Scientist: The target is a DUF1918 domain-containing protein from Streptomyces.

Target sequence: MKRVERGDYVVDEATRQRMPPEPAWVGRVQTVLDAGQVRLVTPHGAEWTARVENLTEAEASQRAAYDAAVPHRVGARR

Starting binder: MRRLSRRERRRRRREIRREIFDMLRLNRRIVEREGRLTESALINIRDGIEEFLRSGFEPTEEERELIEFSQEYVAENLN

Structure prediction before any mutation:
Amino acid sequence: MKRVERGDYVVDEATRQRMPPEPAWVGRVQTVLDAGQVRLVTPHGAEWTARVENLTEAEASQRAAYDAAVPHRVGARR
Amino acid sequence: MRRLSRRERRRRRREIRREIFDMLRLNRRIVEREGRLTESALINIRDGIEEFLRSGFEPTEEERELIEFSQEYVAENLN
């Protein structure tokens, strides 16, 4: 049972594919929803709904990669 | 400002191409799972495709399909 809060970096293990092999999606919690769900967002602004039971805590390297991939949907680099 | 060798510039262009298409693949998968692309995501798609088209690389069939999907989605949702 994992507790999640807005702003947490998480991995949605339900998105992991084996055929073809693809890594699970890393997102940040945008909103905690009812029924054990959360809205997650990519660094590029794509959002999806995930089940809390499928989330694991992102590792430091995954968090760093997330932050590095936030290129400029905001004015930080522009 | 560091000069890059010809080999390093070619490697860098391949890495940028890979990053653009990884973004497009991820976005398509998110949309297929009923996800949403925010306005900034749509802008990132448009800009990434423009960058790729300026690169001079010919897209693979998969890459062309991703571009077509992504451009159609942007056209329907940006504005």
């Amino acid at each position: 049972m994992k507790r999640v809060e807005r702003g947490d970096y998480v991995v949605d293990e339900a998105t992991r594919q084996r055929m073809p092999p693809e890594p699970a999606w890393v997102g940040r919690v945008q909103t905690v929803l009812d029924a054990g769900q959360v809205r997650l967002v990519t660094p590029h602004g794509a959002e999806w709904t995930a089940r809390v039971e499928n989330l694991t805590e992102a590792e430091a390297s995954q968090r760093a990669a997330y932050d590095a991939a936030v290129p400029h949907r905001v004015g930080a680099r522009r | 400002m560091r000069r890059l060798s010809r080999r390093e510039r070619r490697r860098r262009r391949r890495e940028i191409r890979r990053e653009i298409f990884d973004m497009l693949r991820l976005n398509r998968r998110i949309v297929e799972r009923e996800g949403r692309l925010t306005e900034s995501a749509l802008i990132n798609i448009r800009d990434g495709i423009e960058e790729f088209l300026r690169s001079g690389f010919e897209p693979t069939e998969e890459e062309r399909e991703l571009i077509e999907f992504s451009q159609e989605y942007v056209a329907e949702n940006l504005n």

Colleague: All structures and binding outcomes here are computed predictions, with no measurements behind them.

Scientist: How does the starting binder fare with R29Q+I30R+N44S?

Colleague: It ranks far lower. In the starting design, our reference, binder Arg29 hydrogen-bonds to target Thr15 and Gln17 and forms a salt bridge with Glu22. Binder Ile30 rests against target Trp25, Ala46 and Trp48, while binder Asn44 hydrogen-bonds to the target's His44 backbone. The candidate cannot be placed reliably. A charge in Ile30's hydrophobic niche may be costly, but the three effects are entangled.

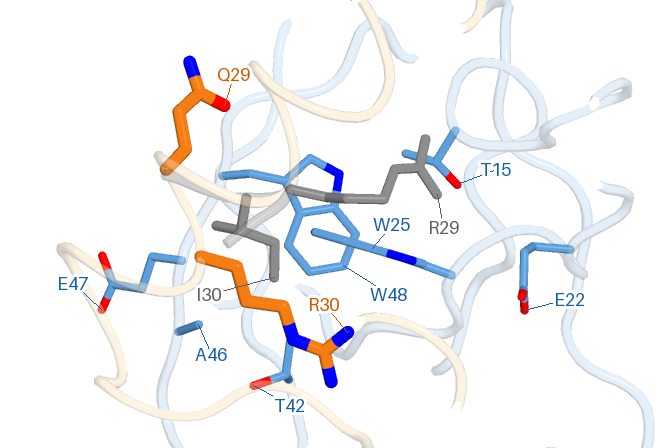
Binder substitutions I30R and R29Q, with old side chains gray, new ones orange, and target residues including Glu22, Trp25 and Trp48 blue. Here and below, any dashes link polar atoms that lie close in one sampled model; some don't hold up in repeat predictions, and the text doesn't count them.

Scientist: What about M23A alone?

Colleague: It is predicted to bind worse. Met23, on the binder's first helix, lies against target His44. Alanine probably cannot reach that ring, though there is no dependable model of the complex to check.

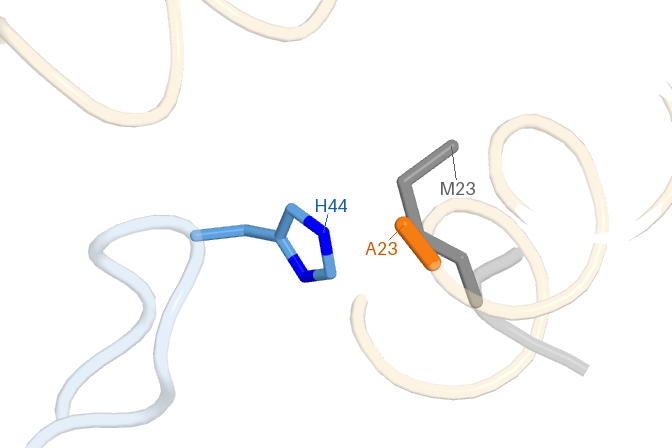
M23A beside target His44.

Scientist: And R29W+I30L+S40W?

Colleague: The calculation strongly disfavors it. Binder Arg29 loses its polar side chain, Ile30 changes shape, and a bulky ring replaces Ser40, which only grazes target His44 and Gly45. With the binding geometry uncertain, none can be singled out.

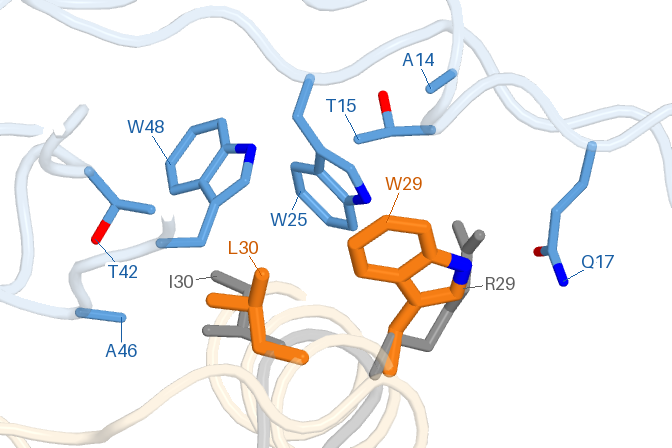
R29W and I30L near target Gln17, Trp25 and Trp48.

Scientist: What does A41N do?

Colleague: It is predicted to be deleterious. Ala41, on the binder's second helix, shares a backbone hydrogen bond with target His44 and nestles against Gly45. Such a close approach may leave little room for asparagine, although its placement is unresolved.

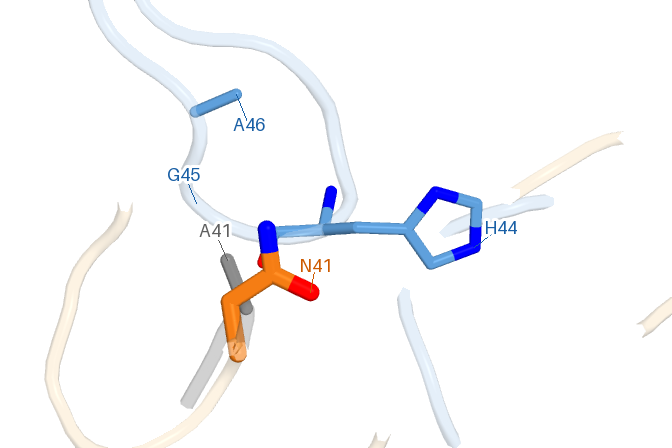
A41N with target His44, Gly45 and Ala46.

Scientist: How does L26Q+R29A+S40E compare?

Colleague: It ranks higher and becomes the reference. Binder Leu26 leans on target Trp25, whereas Gln26 only brushes Trp25 and Thr42. Binder Ala29 keeps contact with Trp25 but gives up arginine's polar bonds, and Glu40 hardly meets target His44. These contacts do not explain the gain.

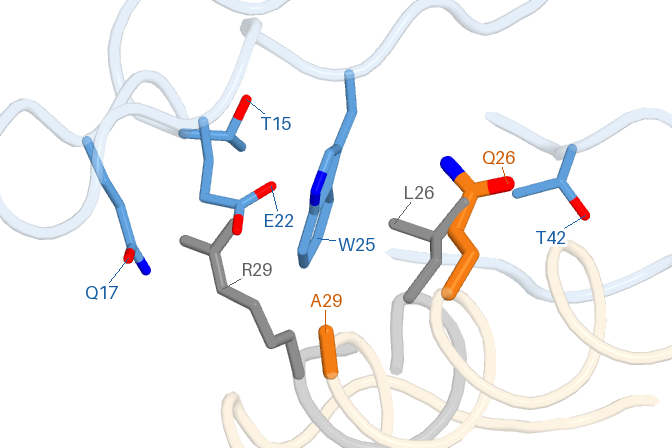
R29A and L26Q near target Gln17, Glu22, Trp25 and Thr42.

Scientist: From there, what happens with Q26V?

Colleague: Predicted binding is much worse. That is striking, given how lightly binder Gln26 touches target Trp25 and Thr42. No reliable pose emerges, but valine branches close to the backbone and may suit this helical position less well than glutamine or leucine.

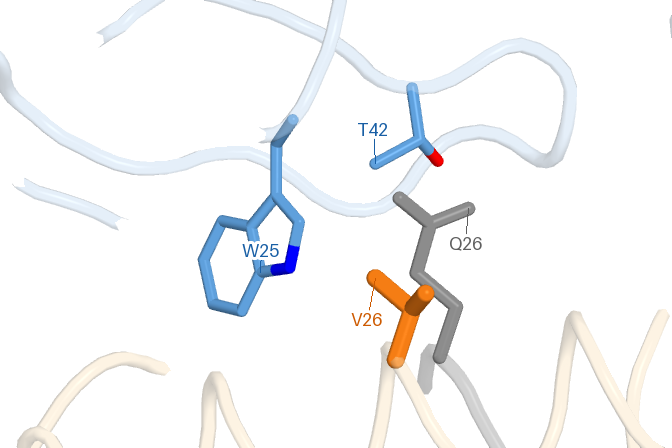
Q26V beside target Trp25 and Thr42.

Scientist: And Q26L+E32K+R36L?

Colleague: This candidate ranks lower. Binder Leu26 gains closer contact with target Trp25 and Thr42, while position 32 has no lasting contact either way. In the binder's loop, Leu36 retains the backbone hydrogen bond to target Glu47 but loses Arg36's salt bridge to it, which may contribute to the drop.

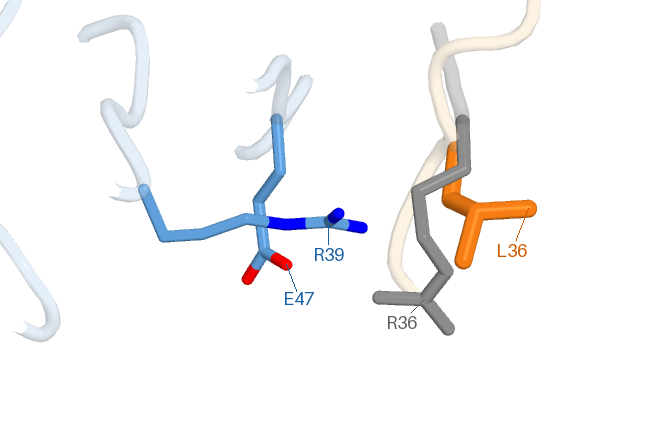
R36L with target Arg39 and Glu47.

Scientist: What is the effect of I30S?

Colleague: It is predicted to be strongly deleterious. Binder Ile30 covers a hydrophobic patch of target Trp25, Ala46 and Trp48. The candidate has no trustworthy pose, but serine is probably too small and polar to do the same.

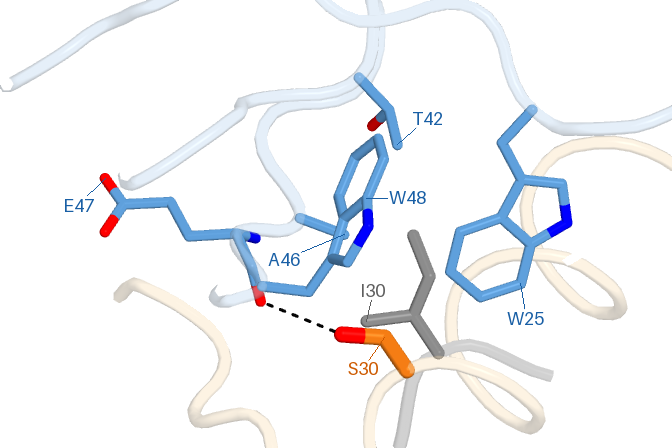
I30S among target Trp25, Ala46 and Trp48.

Scientist: How about R33V?

Colleague: It ranks far higher and is the new reference. Binder Arg33 lies against target Trp25, which valine only skims, and the binder shifts. Its Glu34 now forms a salt bridge with target Arg39, contacts Trp48 and hydrogen-bonds to the Thr49 backbone. In exchange, binder Ile30 and Leu37 leave target Ala46, and binder Arg36 loses its backbone bond to target Glu47. The benefit seems indirect: a shorter side chain may permit a pose that engages its neighbor.

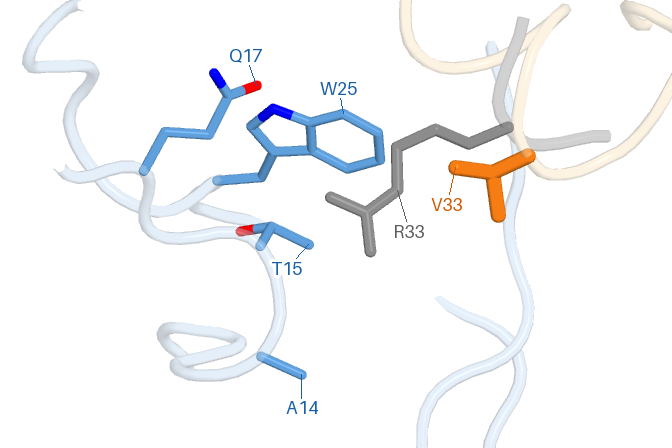
R33V near target Thr15, Gln17 and Trp25.

Scientist: What comes of R9L+T38E+D47E?

Colleague: It is heavily disfavored by the calculation. Binder Arg9 and Asp47 have no persistent target contacts, but Thr38, in the loop, hydrogen-bonds to the target's Gly45 backbone and touches its Glu47. Glutamate removes threonine's hydroxyl and could repel that acid, a tentative reading since the candidate's placement is uncertain.

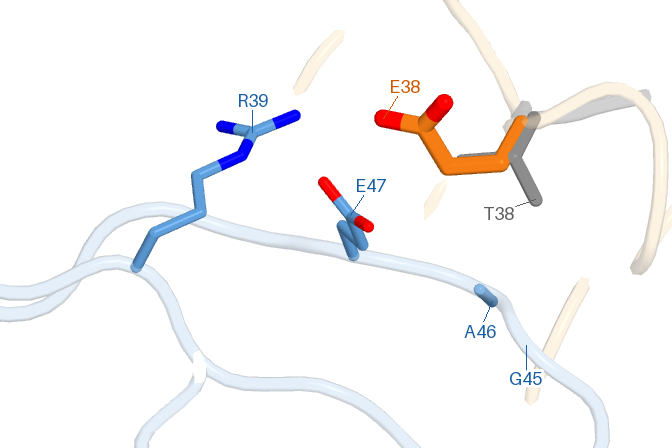
T38E, overlaid on the earlier design's pose, near target Arg39, Gly45 and Glu47.

Scientist: And Q26N+E34D+E40A?

Colleague: It ranks much lower. All three side chains shorten, and no clear binding mode emerges. Binder Asp34 may fall short of target Arg39 and Thr49, while Ala40 cannot keep the salt bridge that Glu40 now makes with target Arg77. Binder position 26, already sensitive to valine, could matter too.

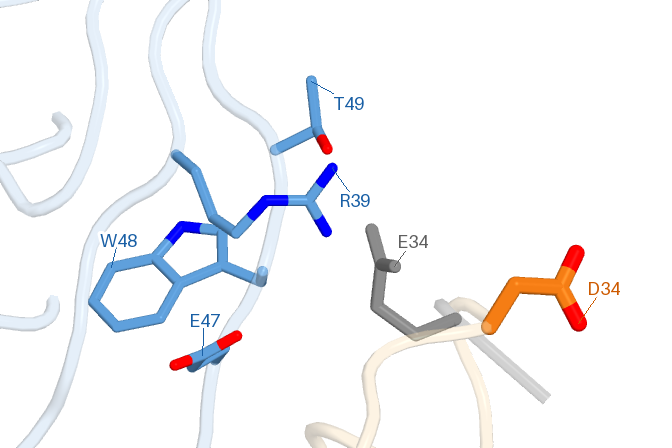
E34D with target Arg39, Trp48 and Thr49.

Scientist: Where does I30V+E34Y+D47E land?

Colleague: Far below the reference in the ranking. Binder Val30 touches target Ala46 and Trp48 as well as Trp25, binder Glu47 gains a salt bridge to target Arg73, and the loop regains earlier contacts. But binder Tyr34 keeps none of glutamate's interactions, and Glu40 and Ala41 lose contact with target Gly45 and Ala46, respectively. The gains apparently cannot offset those losses.

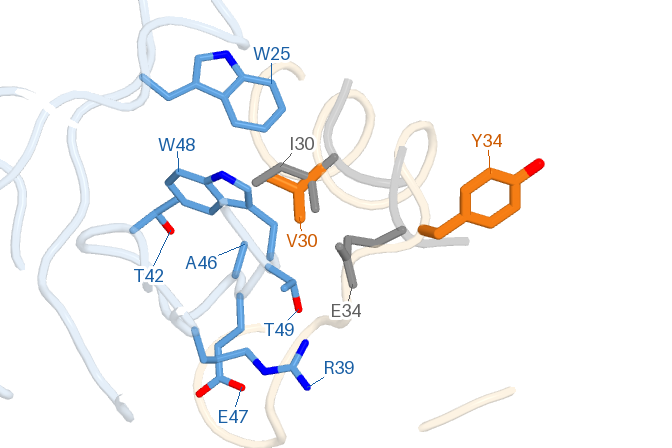
I30V and E34Y near target Trp25, Arg39, Trp48 and Thr49.

Scientist: What about M23L+A29Y+E34D?

Colleague: It is predicted to bind far worse. The binder's contact with target His44 is reshaped at position 23, a large ring replaces alanine beside target Trp25, and the acid facing target Arg39 shortens again. Without a credible pose, any of these could be responsible.

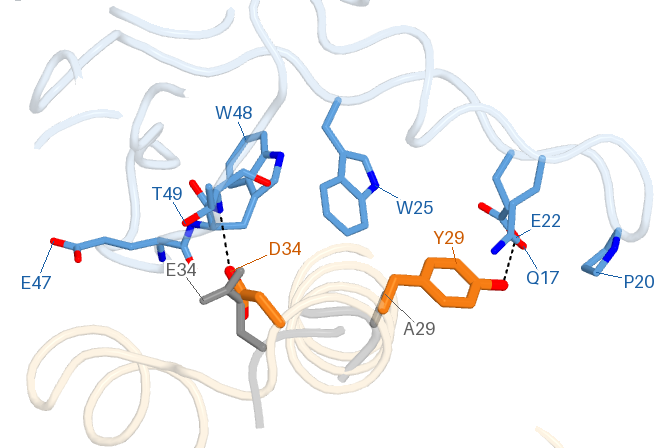
E34D and A29Y near target Glu22, Trp25, Trp48 and Thr49.

Scientist: How does E34N+T38R+E40I fare?

Colleague: The calculation disfavors it by a wide margin. It removes the binder acids that pair with target Arg39 and Arg77, along with the threonine bonded to target Gly45. Losing those polar links is a plausible cause, though the new arrangement is undetermined.

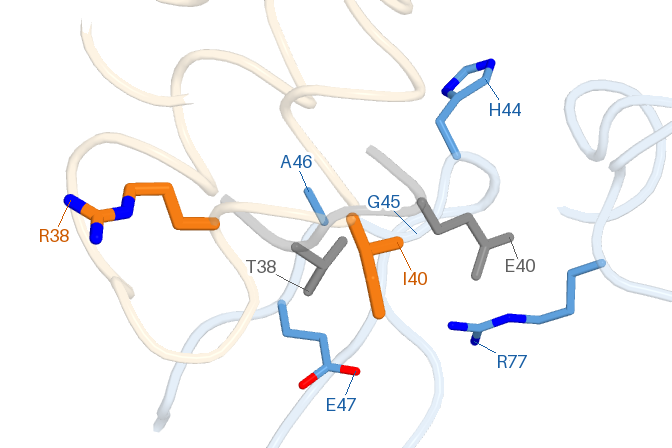
E40I and T38R, overlaid on the earlier design's pose, near target Gly45, Glu47 and Arg77.

Scientist: And D22S+A29R+E72R?

Colleague: This is predicted to be beneficial, and all three substitutions enter the reference. Where alanine only meets target Trp25, the restored binder Arg29 also hydrogen-bonds to target Gln17 and the Thr15 backbone and pairs with Glu22. Binder Gln26, Thr38 and Glu40 gain contact with target Trp25, Gly45 and His44, respectively. Binder positions 22 and 72 have no stable target contact before or after, so Arg29 is the likeliest contributor, though it is not tested alone.

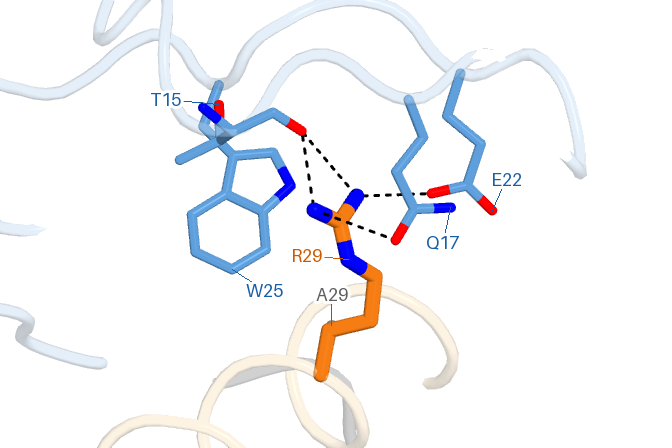
A29R with target Thr15, Gln17, Glu22 and Trp25.

Scientist: What does E19S do?

Colleague: It is predicted to be neutral, so the reference keeps Glu19. Neither side chain at this first-helix position holds a contact with the target, which fits the result.

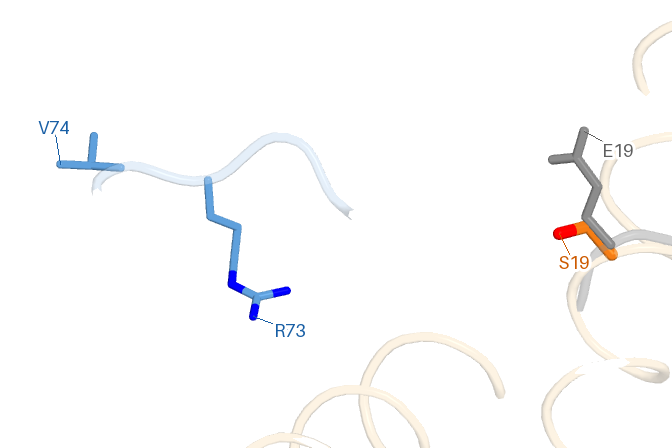
E19S with target Arg73 and Val74.

Scientist: How about N27T+N44I+G48I?

Colleague: It ranks far lower. Binder Thr27 gains a hydrogen bond to target His44, where Asn27 only grazes target Ala46. Binder Ile44 touches target His44 and Pro71 but loses asparagine's bond to the His44 backbone, and binder position 48 stays unengaged. Binder Ile30 and Arg36 recover earlier contacts, while Glu34 lets go of target Arg39, Trp48 and Thr49. As with I30V+E34Y+D47E, that appears to be a poor trade.

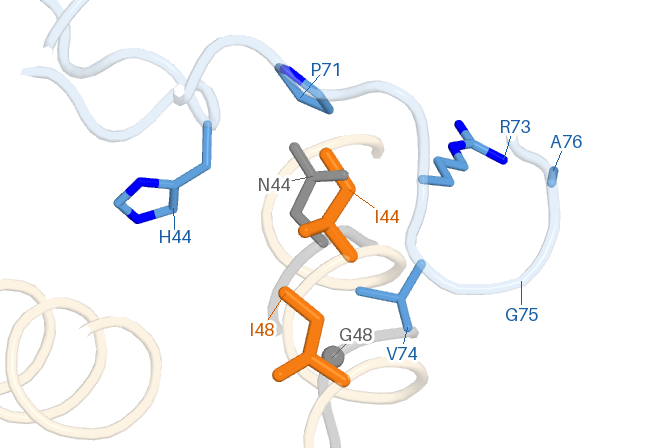
N44I and G48I near target His44, Pro71 and Arg73.

Scientist: Which design is best overall?

Colleague: The one carrying D22S+L26Q+R33V+S40E+E72R, with position 29 back at its original arginine. It ranks far above the start, and its interface is predicted with confidence.

Final binder: MRRLSRRERRRRRREIRREIFSMLRQNRRIVEVEGRLTEEALINIRDGIEEFLRSGFEPTEEERELIEFSQRYVAENLN

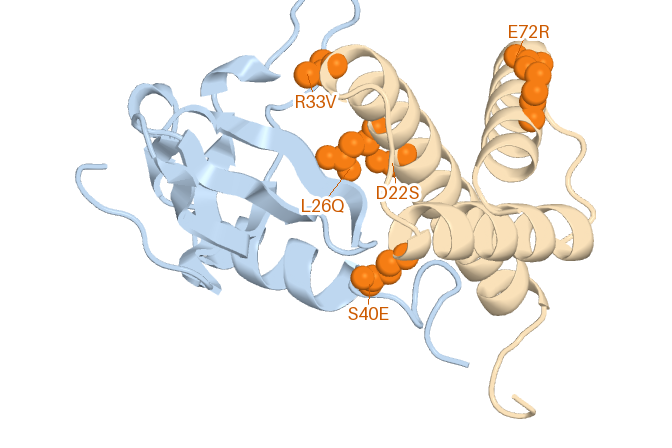
The final complex, with the target pale blue, the binder pale orange, and side chains that differ from the start as orange spheres.

Scientist: So what does this target want from a binder?

Colleague: The predictions favor a first helix that covers target Trp25, with charged anchors nearby. Binder Glu34 supplies an acid long enough to reach target Arg39 and the Thr49 backbone, and binder Arg29 engages target Thr15, Gln17 and Glu22, although alanine there can be tolerated. That helix also does best with hydrophobic Ile30, valine rather than arginine at 33, glutamine rather than valine at 26, and Met23 against target His44. Along the target's His44 to Glu47 stretch, the favored binder offers hydrogen bonds from Thr38 and Asn44, contact from Glu40, and a small Ala41.

On the binder, single substitutions argue against serine at 30, alanine at 23 and asparagine at 41. Every candidate that loses or replaces the engaged Glu34 also ranks far lower, though always with several substitutions at once. The predictions favor preserving that anchor over collecting extra contacts elsewhere.